Side-chain preferences of a nanobody against a DUF1433 protein

A surface that mixes charged and nonpolar groups poses a particular chemical problem: a binder must cover the nonpolar side chains without stripping water from charges for which it offers no partner. The site examined here, on a DUF1433 domain-containing protein from Bacillales, was such a surface, with aromatic, aliphatic and acidic residues on its strands and both an acid and a base in an adjoining loop.

The target sequence was: MLRRILLLVLAALILQGCNDMSKEEKEEIVEKSTESAVQYFKEQKGWNVVINEHEFTDRTDGTEIFLFGYEKGNKDNKVHAMVNFAEGKYEVSLIGFDEDK

The binder was a nanobody (VHH) with the starting sequence: QVQLVESGGGLVQAGGSLRLSCAASGFTSSIKFMAWFRRAPGKEREFVAAIRWRNGATFYTDSVKGRFTISRDHAKNTVSLQMNSLRPEDTAVYYCAASVEVPPVSKADEWDYWGQGTRVTVSA

Backbone model:
């Protein structure tokens, strides 16, 4: 009984989250995804980046976010990242930047 | 409602270069992203590169970074793929794709429109 109730609660939360993410939930996703992207650029490129724009995907999986910004102190080096936020994980899946075209 | 036509494929020796082009026609004003995918013999389509139409942000799979450059011409609704330092493992049919929504760019099933493909063969 408890396992079935737990599964129903989890399913409802997932559906509600996918369809009606609150302003606060979206802000948390942006914040944590930004933290992951900034850390990724620091670790992989040695860059301190500023993230100043985001765009959620429009697709039904609803678990990816695009982040855009630039290298601090070098605004001509525009950067971007795609972060997967599924299952409470914030994993950078793709990056791009203008420095080494 | 959007039609995509690729061109520029061919046979080239390893280390050589090719430039692919993709022209979009139809309801092109709603395109948000364009991309190149490729399918090597016996494999599934894999993501190569994408460009966000509004601001020109580019995305590349790791194996082509530094060798391939995706670019766009807003006025002609075209996207190009400059392929340099080609390797035999780049041999594939290259497909142009477009999306009228914001896709998870690496997932081929999430793209709305596809061209027929152009073959690239890189000989050793």
């Amino acid at each position: 009984m408890l396992r079935r109730i737990l599964l129903l609660v989890l399913a409802a939360l997932i559906l509600q989250g996918c369809n009606d993410m609150s302003k606060e939930e979206k802000e948390e996703i942006v914040e944590k995804s930004t933290e992951s992207a900034v850390q990724y650029f620091k670790e992989q490129k040695g860059w301190n980046v500023v993230i100043n724009e985001h765009e959620f995907t429009d697709r039904t999986d609803g678990t990816e976010i695009f982040l855009f910004g630039y290298e601090k102190g070098n605004k001509d080096n525009k950067v971007h990242a795609m972060v997967n936020f599924a299952e409470g994980k914030y994993e950078v899946s793709l990056i791009g930047f203008d420095e080494d075209k | 409602q959007v039609q995509l036509v690729e061109s520029g494929g061919g046979l080239v020796q390893a280390g050589g270069s090719l430039r692919l082009s993709c022209a979009a026609s139809g309801f092109t004003s709603s395109i948000k992203f364009m991309a190149w995918f490729r399918r090597a013999p016996g494999k599934e389509r894999e993501f190569v590169a994408a460009i966000r139409w509004r601001n020109g942000a580019t995305f590349y799979t790791d194996s082509v970074k530094g060798r391939f450059t995706i670019s766009r011409d807003h006025a002609k609704n075209t996207v190009s793929l400059q392929m340099n330092s080609l390797r035999p493992e780049d041999t594939a049919v290259y497909y142009c794709a477009a999306s009228v929504e914001v896709p998870p760019v690496s997932k081929a099933d999430e793209w709305d429109y596809w061209g027929q493909g152009t073959r690239v063969t890189v000989s050793a």

Residues were numbered sequentially along each chain, not by an antibody scheme, and each mutant was built on and compared with the best design so far. All structures and changes in binding came from computation rather than measurement.

1. The first mutant carried F33V in CDR1, the first of the binder's three recognition loops, where the phenylalanine had rested against target F66. Predicted binding was reduced. The mutant could not be placed on the target with confidence, so its contacts were unknown, but a short, branched valine probably could not replace the contact between two aromatic rings.

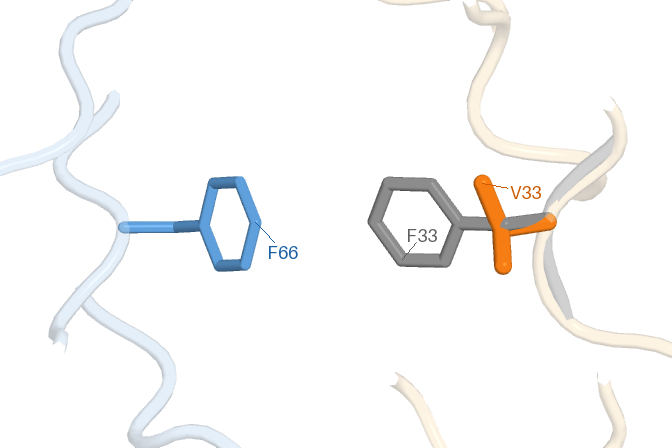
F33V laid onto the earlier design's pose, with the old side chain in gray, the new one in orange and target F66 in blue. Here and below, any dashes link polar atoms that lie close in one sampled model; the text counts only contacts that most of the models share.

2. K107A removed a CDR3 lysine that only grazed target D61. The change was predicted to be harmful, and no reliable structure of the complex emerged. So marginal a contact did not explain the loss, although the positive charge may have been useful near an acidic surface.

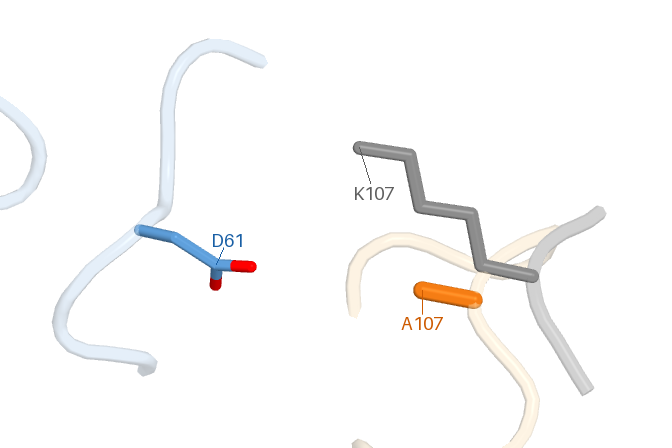
The K107A change near target D61.

3. In CDR2, F59I put a branched aliphatic side chain in place of a ring that lay against target F66, H80 and L94. Computed binding went down, and the binding arrangement was left uncertain. Since isoleucine is also nonpolar, the position seemed to depend on shape as well as hydrophobicity.

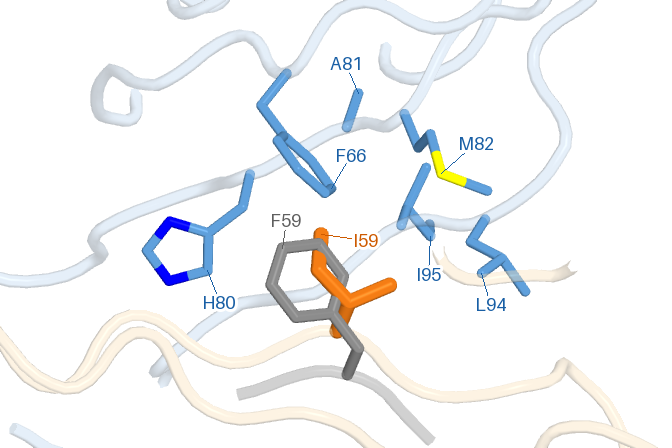
F59I among target F66, H80, A81, M82, L94 and I95.

4. V102I lengthened a CDR3 valine that contacted target E55, T57, D58 and F66 and shared main-chain hydrogen bonding with D58. This mutant was predicted to bind worse. Its contacts could not be assigned, but the added carbon may have crowded a spot where the two backbones came close together.

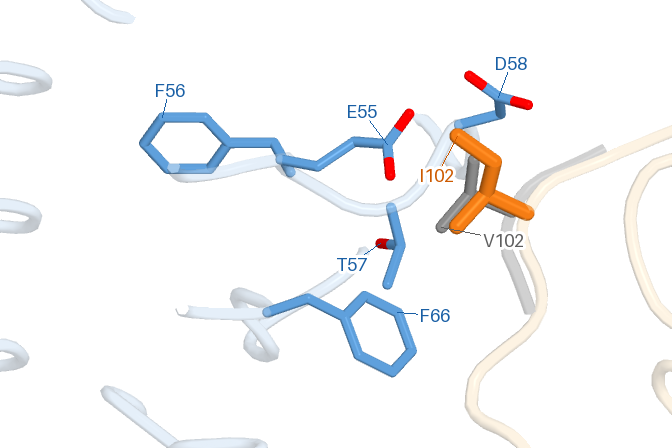
V102I beside target E55, F56, T57, D58 and F66.

5. F59T introduced a small, hydroxyl-bearing side chain where the binder's phenylalanine met target F66, H80 and L94. The modelled interface deteriorated. No dependable geometry was obtained, though threonine was presumably too short and too polar to cover this largely nonpolar patch.

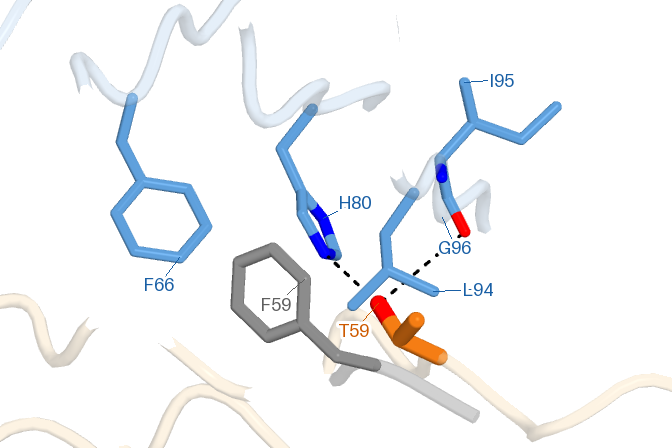
F59T with target F66, H80, L94, I95 and G96.

6. R52K exchanged one base for another in CDR2, where the arginine formed salt bridges with target E53 and E55 and leaned on F68. Predicted binding fell, and the mutant's position on the target was unresolved. Charge alone was apparently insufficient: the flat guanidinium group of arginine can span neighbouring carboxylates and lie against a ring more readily than the amine of lysine.

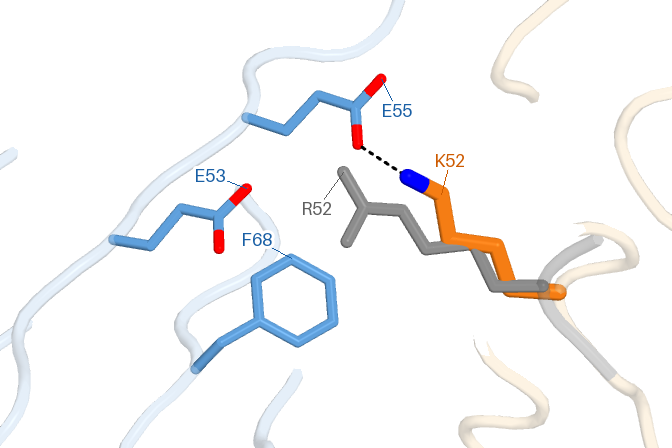
R52K facing target E53, E55 and F68.

7. T58A trimmed a CDR2 residue whose link to the target was a backbone hydrogen bond with H80. The modelled interface improved, and the change was carried forward. Alanine kept the same bond, so the contacts offered no explanation; the smaller side chain possibly let this stretch of the binder settle more comfortably.

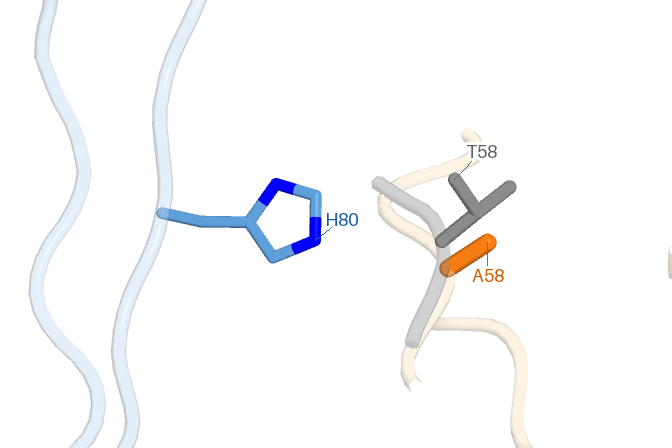
The T58A change next to target H80.

8. On the design now containing A58, F59Q substituted a polar amide for the ring that contacted target F66, H80 and L94. Computed binding dropped sharply. The complex could not be modelled reliably, but glutamine would probably have lost the aromatic packing while bringing a well-hydrated group into nonpolar surroundings.

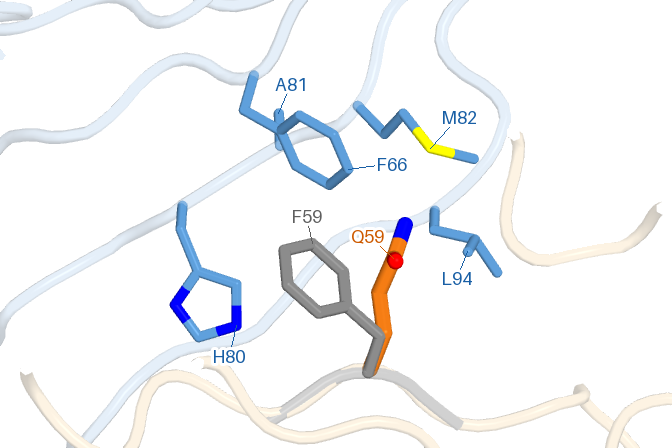
F59Q laid onto the earlier design's pose, with target F66, H80, A81, M82 and L94.

9. A57F added a phenyl ring to a CDR2 alanine that sat against target F68 and H80. The mutant was predicted to bind worse, with no well-defined placement. Although aromatic neighbours can favor another ring, the space between the two proteins here may have admitted little more than a methyl group.

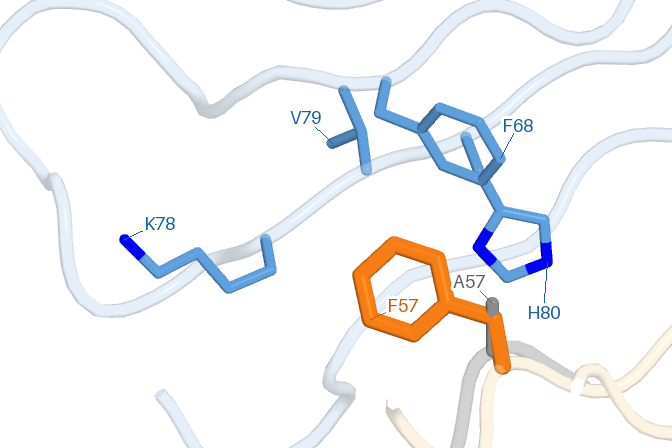
A57F alongside target F68, K78, V79 and H80.

10. F33I replaced the binder's ring against target F66 with isoleucine. Predicted binding was greatly reduced, and no trustworthy contacts could be read from the model. Together with the valine mutant, this suggested that side chains branched close to the backbone were poor substitutes for a flat aromatic face at this position.

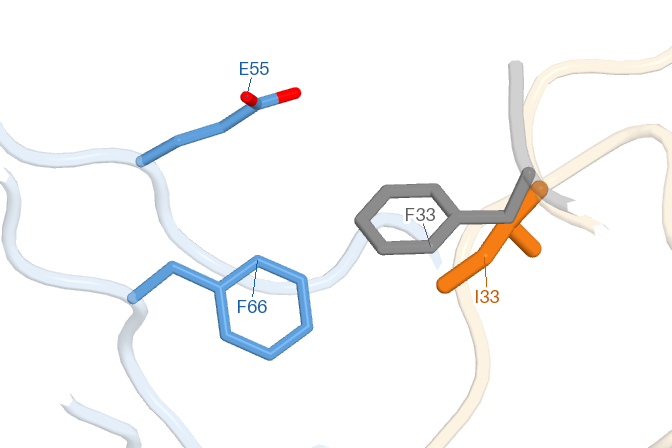
F33I near target E55 and F66.

11. A57Y placed a tyrosine where the binder's alanine touched target F68 and H80. The change was predicted to be very harmful. How the mutant would sit remained unclear, but it probably suffered the same crowding as the phenylalanine version, perhaps with the added cost of burying a hydroxyl group.

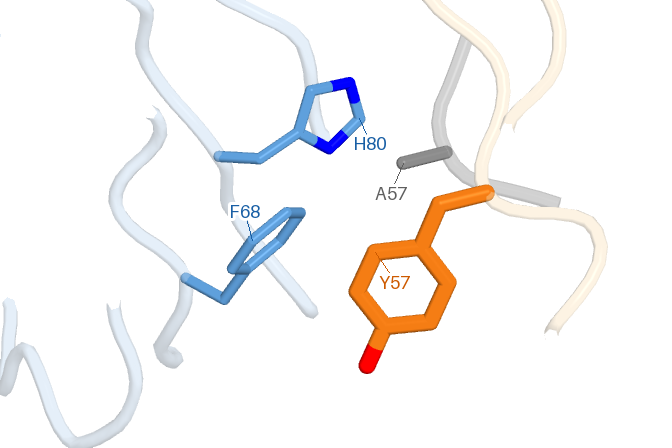
A57Y with target F68 and H80.

12. F59L set leucine in place of the phenylalanine adjoining target F66, H80 and L94. Computed binding went down. Leucine retained those partners and also reached target A81, M82 and I95, while binder P104 came to rest against target R59. These wider contacts apparently did not compensate for losing a ring beside the target's own rings.

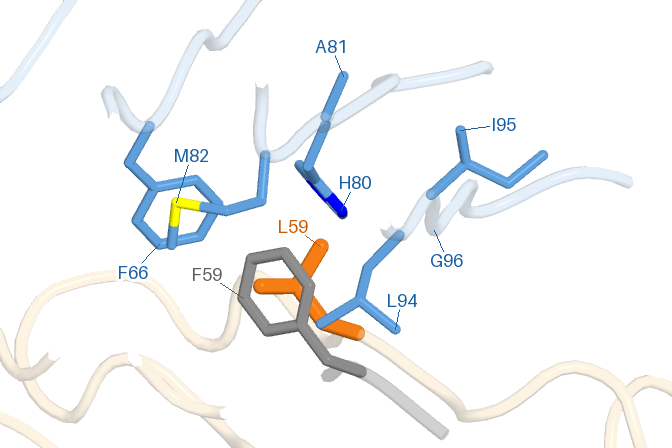
F59L among target F66, H80, A81, M82, L94, I95 and G96.

13. F59W enlarged the same binder ring, again opposite target F66, H80 and L94. The modelled interface deteriorated, even though tryptophan preserved these contacts and extended to target F68. Aromatic character was therefore unlikely to be the only requirement, and the bulkier indole may have fitted the patch less comfortably than a phenyl ring.

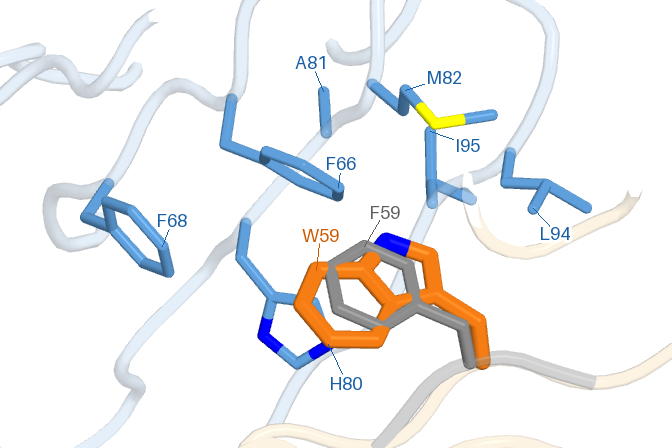
F59W beside target F66, F68, H80, A81, M82, L94 and I95.

14. A57G removed the methyl group of the alanine lying against target F68 and H80. Predicted binding was reduced, and the mutant had no clear binding geometry. Glycine may have left a gap or made the loop more flexible. With both larger and smaller replacements disfavored, alanine appeared well matched to the space.

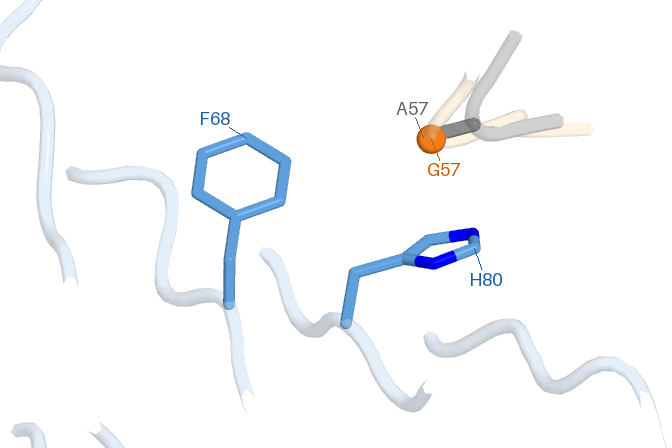
The A57G change opposite target F68 and H80.

15. K32R altered a CDR1 lysine that formed a salt bridge with target D58. Predicted binding was essentially unchanged, and the lysine was retained. Arginine made no persistent contact with the target, which implied that the original bridge contributed little, as is common for ion pairs exposed to water.

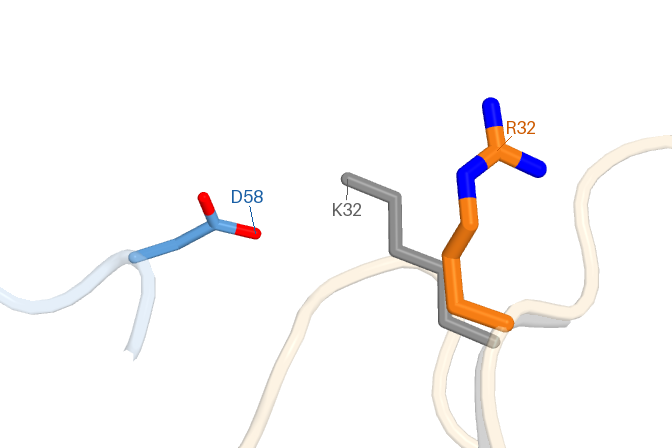
K32R near target D58.

16. S106D introduced an acid at a CDR3 serine that had no lasting contact with the target. Computed binding went up markedly, and this mutant became the best design so far. The aspartate lay against target L94, binder F59 gained contact with target A81, and binder K107 formed a salt bridge with target E64. Because a carboxylate is no natural partner for leucine, the benefit was probably indirect, perhaps arising from a loop conformation that presented the neighbouring lysine to the target.

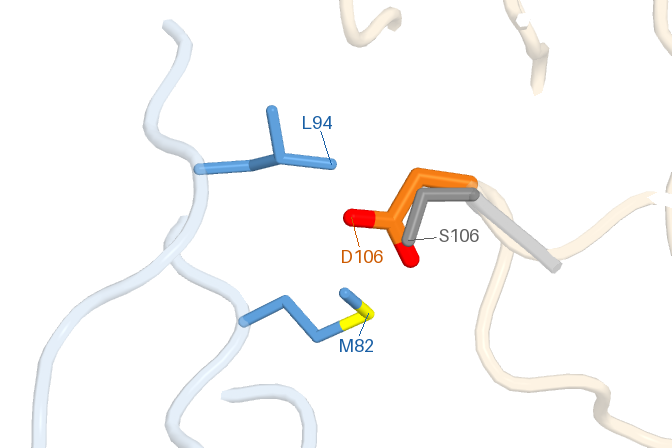
S106D with target M82 and L94.

17. With A58 and D106 in place, V102H put an imidazole at the valine that contacted target E55, T57, D58 and F66. The modelled interface deteriorated severely. Histidine kept the backbone bonding to target D58 and formed hydrogen bonds with E55 and D58, but no longer touched T57 or F66. Binder K32 also lost its bridge to target D58, and binder E101 ended up close to that like charge. Lost packing and electrostatic repulsion probably outweighed the new bonds.

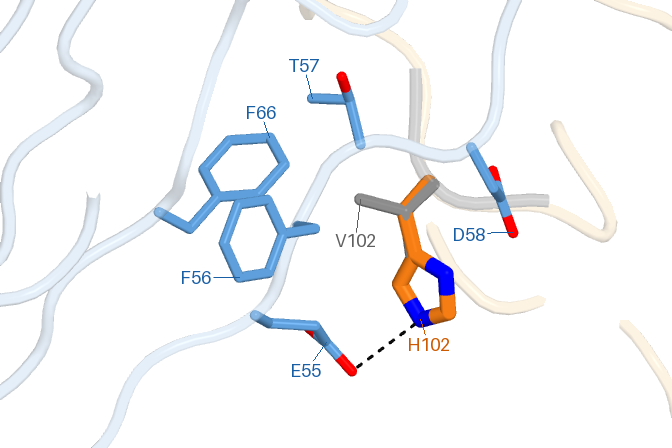
V102H alongside target E55, F56, T57, D58 and F66.

18. E110Q neutralized a CDR3 glutamate that engaged target R59 through a salt bridge, a backbone hydrogen bond and close packing. The change was predicted to be harmless but offered no gain, and it was not kept. Glutamine replaced the salt bridge with a hydrogen bond and preserved the other interactions, suggesting that a neutral polar partner served about as well.

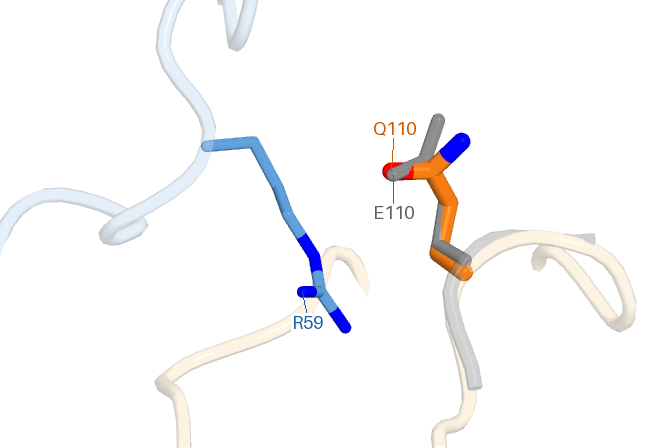
E110Q facing target R59.

19. F33W installed an indole where the CDR1 phenylalanine met target F66. The mutant was predicted to bind better and was adopted. Tryptophan still lay against target F66, while binder V105 lost its contact with target M82. A broader aromatic face plausibly covered the target ring more effectively, in keeping with the losses predicted for valine and isoleucine.

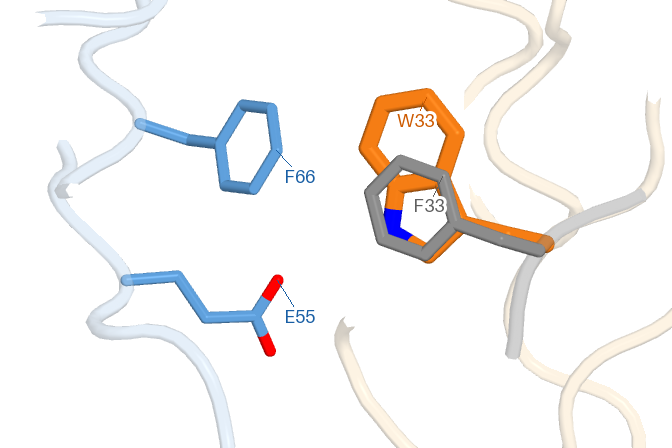
F33W next to target E55 and F66.

The best design overall combined F33W, T58A and S106D. Its interface was modelled with confidence, and it was predicted to bind far better than the starting nanobody.

Its sequence was: QVQLVESGGGLVQAGGSLRLSCAASGFTSSIKWMAWFRRAPGKEREFVAAIRWRNGAAFYTDSVKGRFTISRDHAKNTVSLQMNSLRPEDTAVYYCAASVEVPPVDKADEWDYWGQGTRVTVSA

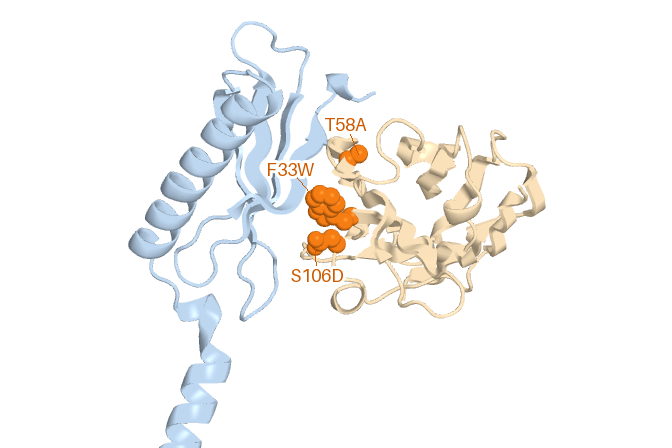
The whole final complex, with the target in pale blue, the binder in pale orange and the side chains changed by F33W, T58A and S106D as orange spheres.

Taken together, the predictions favored closely fitted nonpolar side chains over the target's strands. Binder position 33 called for an aromatic ring against target F66, with tryptophan preferred to phenylalanine. At binder position 59, facing target F66, H80 and L94, phenylalanine surpassed every aliphatic, polar or larger replacement tried. Smaller residues suited two other binder positions: alanine at 57, against target F68 and H80, and valine at 102, where the backbone paired with that of target D58. Alanine was also preferred to threonine at binder position 58.

Around this core, the predictions favored arginine at binder position 52 to span target E53 and E55, and aspartate at 106 beside a lysine at 107 that could reach target E64. The salt bridges made by binder K32 and E110 appeared more dispensable. The changes to avoid, according to the models, were removing the binder's rings at 33 or 59, enlarging 57, 59 or 102, reducing 57 to glycine or 107 to alanine, and treating lysine as an equivalent of arginine at 52.